User: The target is the gamma-butyrobetaine hydroxylase-like N-terminal domain-containing protein from Nitrobacteraceae.

Target sequence: MSVAPSKLARIDVAPARIGVSADLDALELVLDHGEQLRLPAGALRAACRCAFCVRARIDGVFPERFDGLAITGVAPIGGYAVNLAFSDGHNRGIYPWSLLRALGDE

Starting minibinder: MSFKEMMKEAFKEAIREFAEQNGISEEEIMKMFQEHEDLKDGLEQLFEAFKDEDYDKYKIELLGSVEEKNPKLAEILAQIFFIMMDKLEEMMN

Predicted starting complex, target first:
Amino acid sequence: MSVAPSKLARIDVAPARIGVSADLDALELVLDHGEQLRLPAGALRAACRCAFCVRARIDGVFPERFDGLAITGVAPIGGYAVNLAFSDGHNRGIYPWSLLRALGDE
Amino acid sequence: MSFKEMMKEAFKEAIREFAEQNGISEEEIMKMFQEHEDLKDGLEQLFEAFKDEDYDKYKIELLGSVEEKNPKLAEILAQIFFIMMDKLEEMMN
Repeated sequence: MSVAPSKLARIDVAPARIGVSADLDALELVLDHGEQLRLPAGALRAACRCAFCVRARIDGVFPERFDGLAITGVAPIGGYAVNLAFSDGHNRGIYPWSLLRALGDE
Repeated sequence: MSFKEMMKEAFKEAIREFAEQNGISEEEIMKMFQEHEDLKDGLEQLFEAFKDEDYDKYKIELLGSVEEKNPKLAEILAQIFFIMMDKLEEMMN
């Protein structure tokens, strides 16, 4: 049984490499064709879509910015996403590869 | 409208947006969902649990069960969940 063609098969592609910057203040990705992305910890934290963050935004109490944040953990979730932990103790976010690429485009 | 109802609406809108962005019909996506036994019930249970402190854990568990049988569907669903949260925030703002 064939689903829609190559577009579905290439909707999201894992980076060739993923790591934390030396200062711990950014996530660094090397994409499968060599392009490099640097995603600041504050931007990643602000983009979190966990239930706690979503509810905080709905309730109007989500912080306007995240200063001095470090990335303290990076863990793959299946083949499609990564979980990030931050120095403020927040570790619930799920970041699909497509989100990380979109954040890199600003 | 209840949170569960708003989440179901946001999910439908997220499917439409994902389909448009990727040049895929909504019907094709719904067919893929129907091929995964119990996904509909799993989604209902997940949306009902939105206010539960373990919601994100349940979401990861559902995605994992989908990935076991259809890794591509899990990739698609994870992206739709991301869009859904944006839609939910828009509806409630």

Expert: Every structure and binding outcome here is a computational prediction, not a measurement.

User: Binder Leu88 only grazes target Val54. I need a design at least as good as the starting one. Does L88A clear that bar?

Expert: No, it is predicted to fall short. Ala88 has no steady target contact, and binder Glu89 stops packing against Val54, so leucine may help position its neighbour.

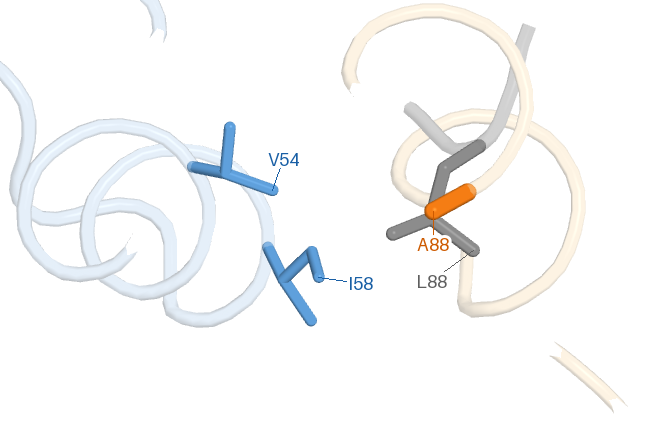
L88A near target Val54 and Ile58, with the old side chain gray, the new one orange and target residues blue. These views use one predicted model apiece and draw its polar contacts as dashes; the text counts only contacts that most of the models share.

User: Binder Asp56 touches target Cys50 and hydrogen-bonds to the Ala51 backbone. Would dropping D56W/L88F, which also replaces Leu88, mean missing a better binder?

Expert: No, drop it; predicted binding declines. Trp56 lies against target Arg92, and Phe88 against Val54 and Ile58. The lost hydrogen bond may outweigh this packing, though neither mutation is isolated.

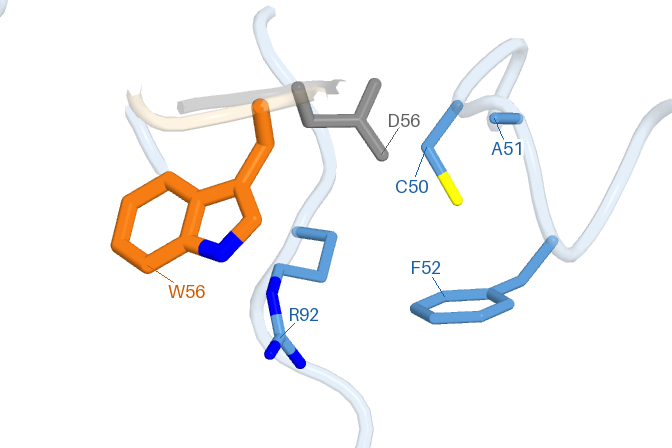
D56W near target Cys50, Ala51 and Arg92.

User: Binder Ala74 rests against target Tyr80. Does A74S improve predicted affinity?

Expert: No, predicted affinity drops. Ser74 hardly reaches Tyr80, perhaps because a polar hydroxyl suits this spot beside the ring less well than a methyl.

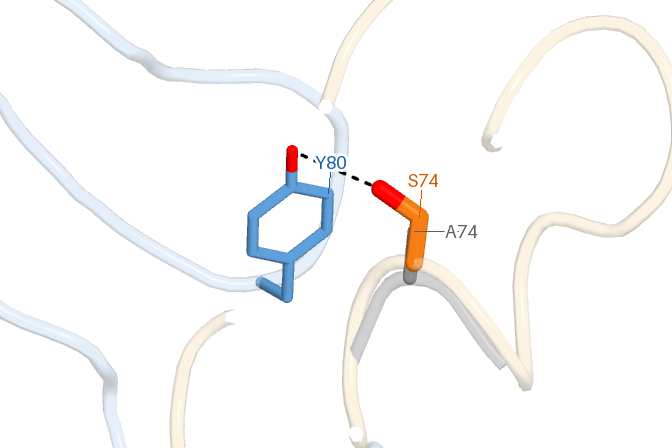
A74S beside target Tyr80.

User: Binder Lys51 brushes target Arg55, while Lys72 has no steady partner. What would you expect from K51Y/K72E?

Expert: Expect stronger binding, probably; this design becomes the incumbent. Tyr51 packs against target Arg55, while Glu72 meets Leu8 and hydrogen-bonds to the Ala9 backbone. Either site could be responsible, and removing a positive charge beside Arg55 may also help.

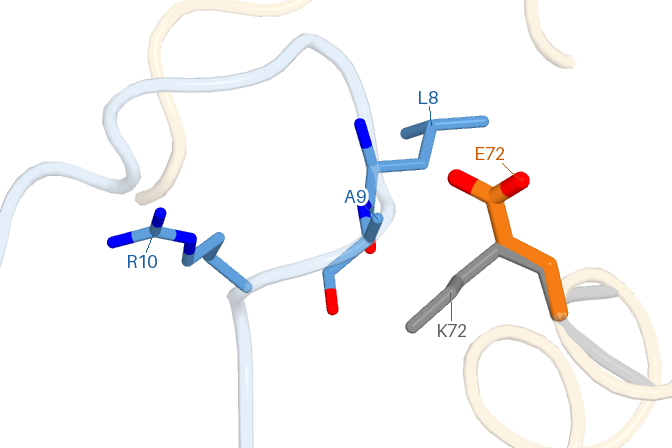
K72E near target Leu8, Ala9 and Arg10.

User: Ile24, in a binder loop, touches target Leu8. Is I24T at least as good as the incumbent?

Expert: Yes, it roughly matches it in the predictions, so the incumbent stays. Thr24 loses the contact, suggesting that it contributes little.

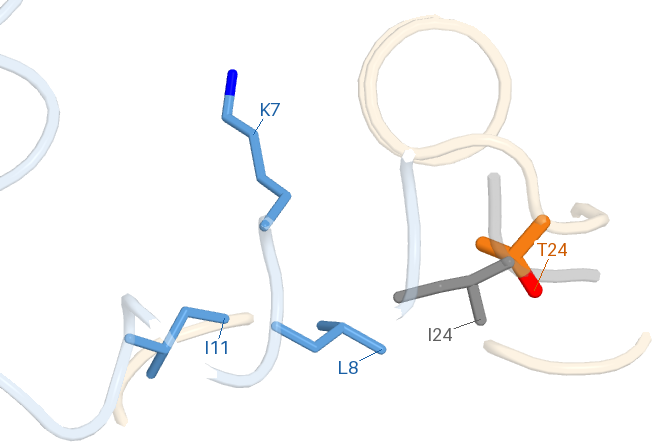
I24T near target Lys7, Leu8 and Ile11.

User: Binder Glu67 lies against target Gly78 and Tyr80 and hydrogen-bonds to the Gly79 backbone; binder Leu88 grazes Val54. Would I miss a better design by skipping E67N/L88D?

Expert: No, predicted binding declines sharply. The binder cannot be placed confidently, so its new contacts are unknown. Asparagine may be too short to reach the glycine loop, and aspartate may be unwelcome beside nonpolar Val54.

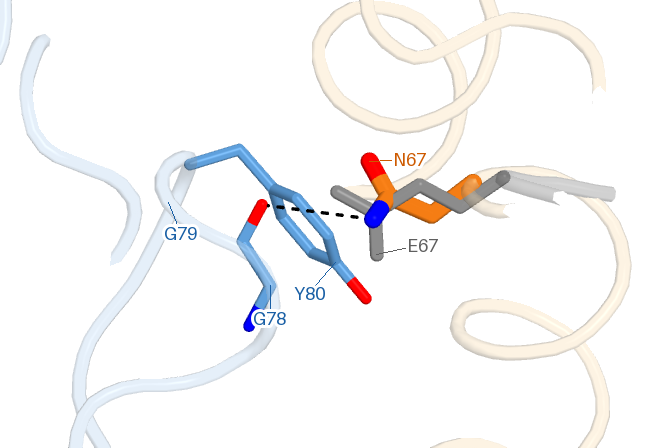
E67N near target Gly78, Gly79 and Tyr80.

User: Binder Tyr51 touches target Arg55, Gly64 skims target Tyr80, and Ile76 contacts target Leu8 and Ile11. Does Y51D/G64M/I76L improve modelled affinity?

Expert: No, modelled affinity drops steeply. Asp51 forms a salt bridge with Arg55, but Met64 only grazes target Gly78 and Leu76 has no steady contact. The binder shifts, and its Phe50 loses target Val54 and Arg55. Those losses probably outweigh the new charge pair.

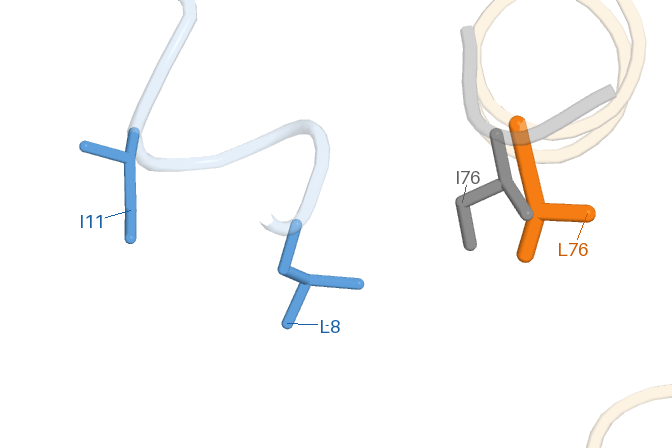
I76L near target Leu8 and Ile11.

User: Binder Glu75 touches target Tyr80 and hydrogen-bonds to the Asp12 backbone. What should I expect from E75S?

Expert: Expect stronger binding, making this the new incumbent. Ser75 sits against target Ile11 instead. The contacts alone do not explain the gain, though removing a negative charge near Asp12 might.

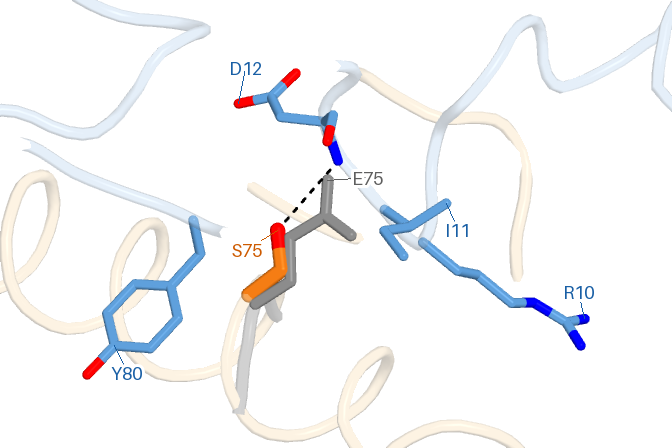
E75S near target Ile11, Asp12 and Tyr80.

User: Binder Phe18 currently has no steady contact, Ala78 touches target Tyr80, and Gln79 meets target Pro96 and hydrogen-bonds to Ser98. Does F18H/A78L/Q79H at least equal the incumbent?

Expert: No, it is predicted to fall short. His18 stays unengaged, Leu78 adds target Ile94 and Pro96, and His79 keeps both partners. The added packing does not explain a decline; crowding by the larger side chains is one possibility.

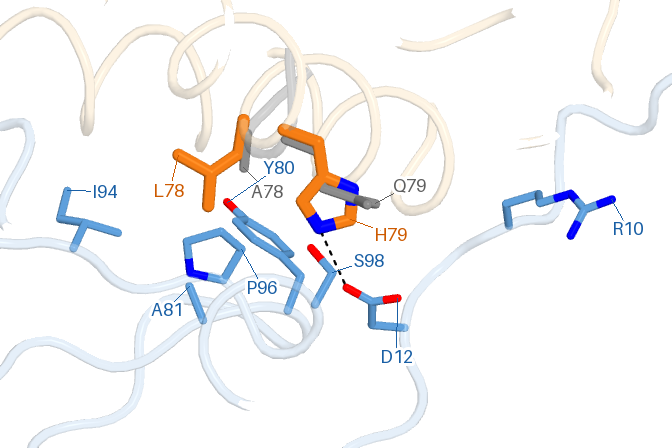
Q79H and A78L near target Tyr80, Ile94, Pro96 and Ser98.

User: Binder Lys59 touches target Ile94, and Ile60 touches target Ile77 and Ile94. Binder Glu89 lies along target Val54, Arg57 and Ile58, salt-bridging to Arg57. Would leaving out K59H/I60A/E89D cost me a better binder?

Expert: No, leave it out; computed binding is far weaker. His59 retains Ile94, but Ala60 only brushes it and target Tyr80. Asp89 touches just Arg57, without the bridge. Shortening the side chains probably sacrifices nonpolar packing at both sites.

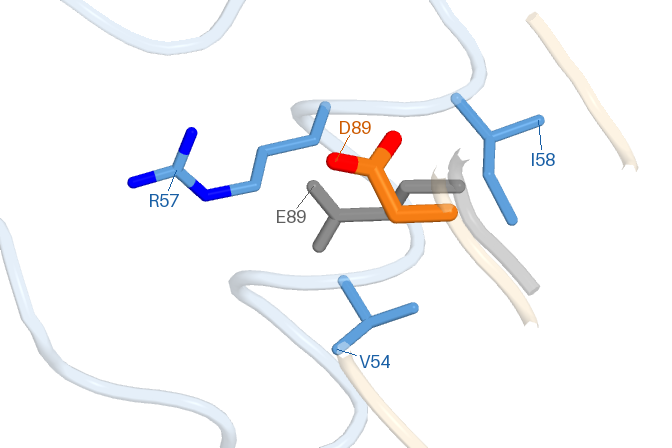
E89D near target Val54, Arg57 and Ile58.

User: With binder Ile60 against target Ile77 and Ile94, and Ala78 against target Tyr80, does I60R/A78V raise predicted affinity?

Expert: No, predicted affinity is steady, and the incumbent stays. Arg60 keeps both isoleucines, plausibly through its long hydrocarbon stem. Val78 adds target Pro96, and binder Glu72 gains a salt bridge to target Arg10, with no evident net benefit.

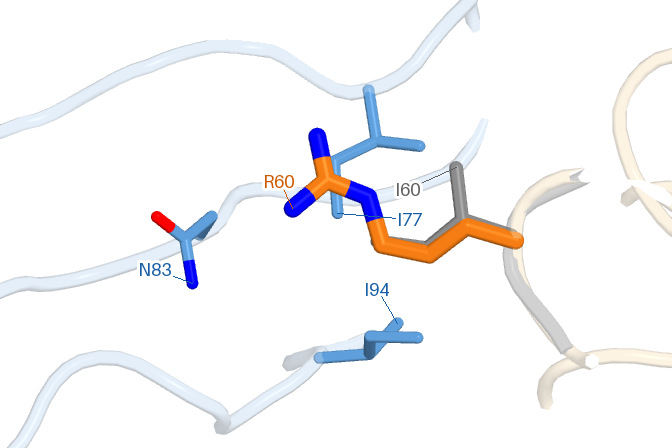
I60R near target Ile77, Asn83 and Ile94.

User: Binder Phe18 still lacks a steady target contact. What would you expect from F18H alone?

Expert: Expect roughly unchanged binding, so Phe18 stays. His18 finds no partner either. This points to A78L, Q79H or both as the source of the earlier decline with F18H/A78L/Q79H.

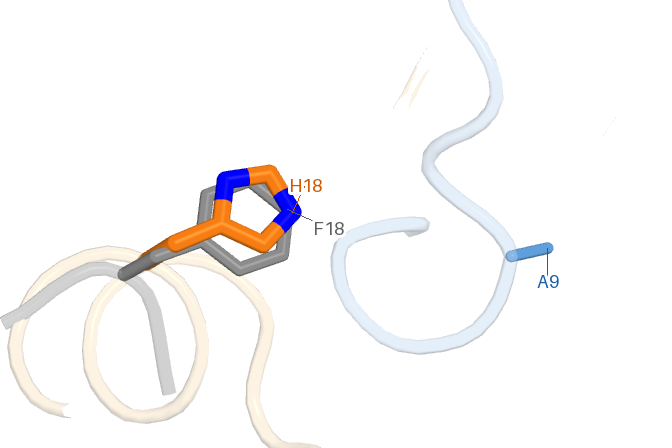
F18H near target Ala9.

User: Binder Ala49 has no steady contact, Ile60 meets target Ile77 and Ile94, and Phe82 sits against target Arg49, Pro96 and Leu99. Does A49S/I60R/F82M clear the incumbent's bar?

Expert: Yes, it is predicted to surpass it, and all three mutations carry forward. Ser49 stays unengaged, Arg60 and Met82 keep the same partners, and binder Asp56 gains a salt bridge to target Arg92. That bridge or a better fit by flexible methionine may help, but no single mutation can take credit.

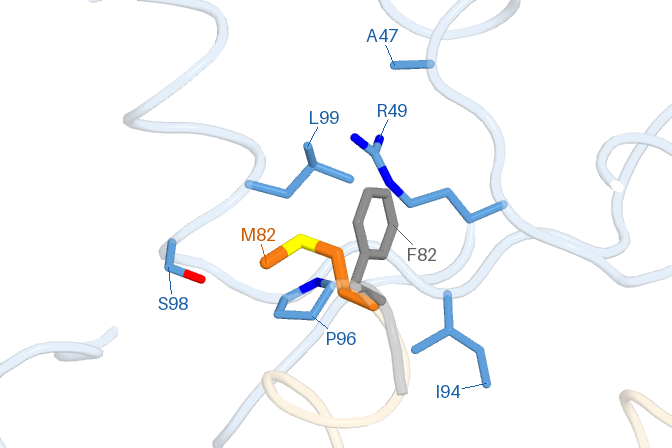
F82M near target Arg49, Pro96 and Leu99.

User: Binder Ile24 and Asn93 have no steady contacts at this point, and Ala78 touches target Tyr80. Would dropping I24V/A78V/N93Q mean missing a better design?

Expert: No, it is predicted to bind about the same, so the incumbent holds. Val24 and binder Ile76 reach target Leu8, Val78 adds target Pro96, and Gln93 brushes target Ile58. These additions seem to count for little.

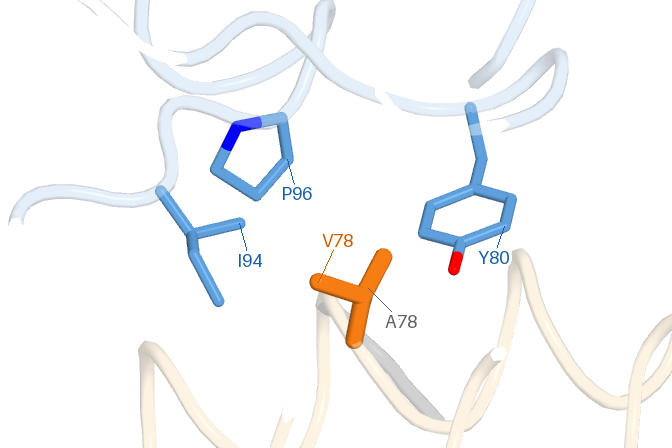
A78V near target Tyr80, Ile94 and Pro96.

User: Binder Leu63 and Ala78 both touch target Tyr80, while Glu89 spans target Val54, Arg57 and Ile58. Does L63F/A78N/E89A improve computed affinity?

Expert: No, computed affinity falls greatly. Phe63 and Asn78 keep Tyr80, with Asn78 adding target Pro96, but Ala89 merely grazes Ile58. Binder Asp56 and Lys59 lose packing, and Gln79 loses its hydrogen bond to target Ser98. Both truncation at 89 and crowding around Tyr80 could contribute.

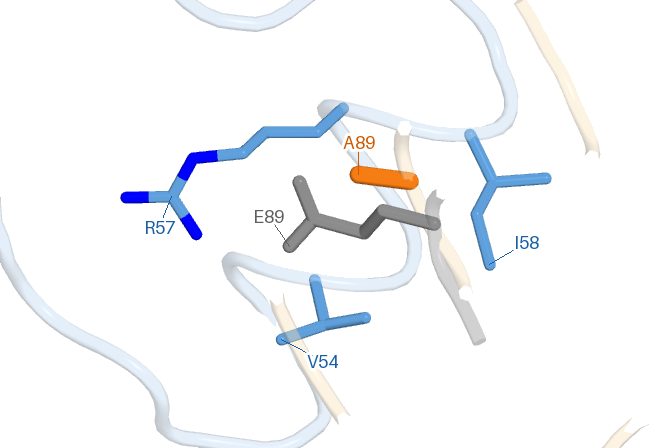
E89A near target Val54, Arg57 and Ile58.

User: Binder Ala78 still rests against target Tyr80. What would you expect from A78V by itself?

Expert: Expect little change in binding; Ala78 stays. Val78 touches Tyr80 and target Pro96, so a slightly larger nonpolar group appears tolerated but unrewarded.

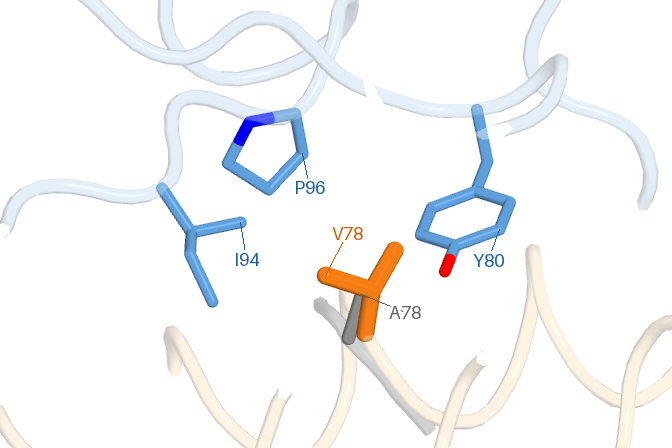
A78V beside target Tyr80, Ile94 and Pro96.

User: Binder Tyr55 touches target Ala51, and Glu89 packs along target Val54, Arg57 and Ile58 with its salt bridge. Is Y55F/E89I at least as good as the incumbent?

Expert: Yes, it is predicted to match the incumbent without displacing it. Phe55 keeps Ala51, Ile89 keeps Val54 and Arg57, and binder Leu88 picks up Ile58. Nonpolar packing can apparently stand in for the salt bridge, whereas the shorter Asp89 and Ala89 both lose Val54.

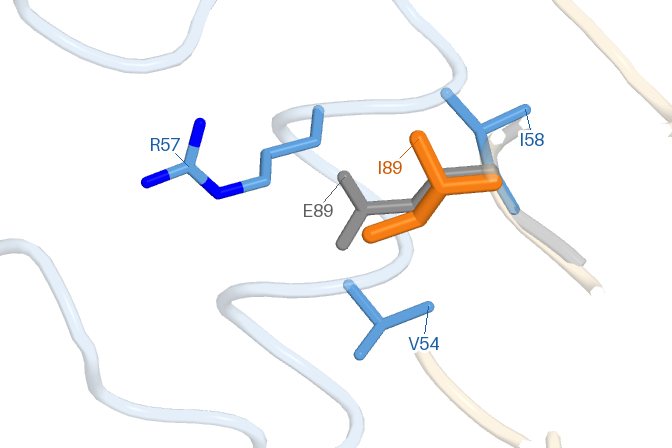
E89I near target Val54, Arg57 and Ile58.

User: Which design is best overall?

Expert: The one carrying A49S/K51Y/I60R/K72E/E75S/F82M. It is predicted to be far better than the start, with a confidently modelled interface.

Its sequence: MSFKEMMKEAFKEAIREFAEQNGISEEEIMKMFQEHEDLKDGLEQLFESFYDEDYDKYKRELLGSVEEKNPELASILAQIFMIMMDKLEEMMN

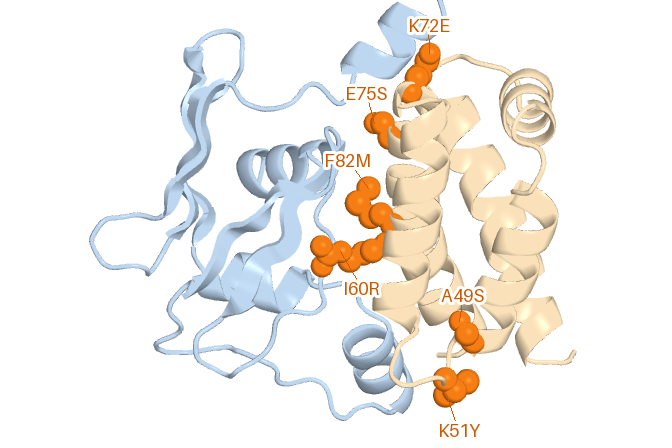
The final complex, with the target pale blue, the binder pale orange and side chains that differ from the start as orange spheres.

User: What does this target want from a binder?

Expert: The predictions favor surrounding target Tyr80 with nonpolar binder residues: Leu63, Ala74, and alanine or valine at 78. Nearby, they prefer serine to glutamate at binder position 75. Target Ile77 and Ile94 appear to want substantial hydrocarbon at binder position 60, from isoleucine or arginine. Binder position 89 seems to need enough reach for target Val54 and Arg57, as glutamate or isoleucine provides.

The best model also sets binder Phe50 and Tyr51 against target Arg55, Glu72 against target Ala9, and Met82 against target Arg49, Pro96 and Leu99. Binder Asp56, Glu67 and Gln79 supply hydrogen bonds, while Asp56, Asp86 and Glu89 pair with target Arg92, Arg49 and Arg57, respectively.

On the binder, the predictions disfavor serine at 74 and alanine at 88. Less certainly, since these mutations come in combinations, they discourage shortening 60, 67 or 89, replacing Asp56 or Ile76, and adding much bulk around target Tyr80. Extra contacts alone do not reliably improve predicted binding.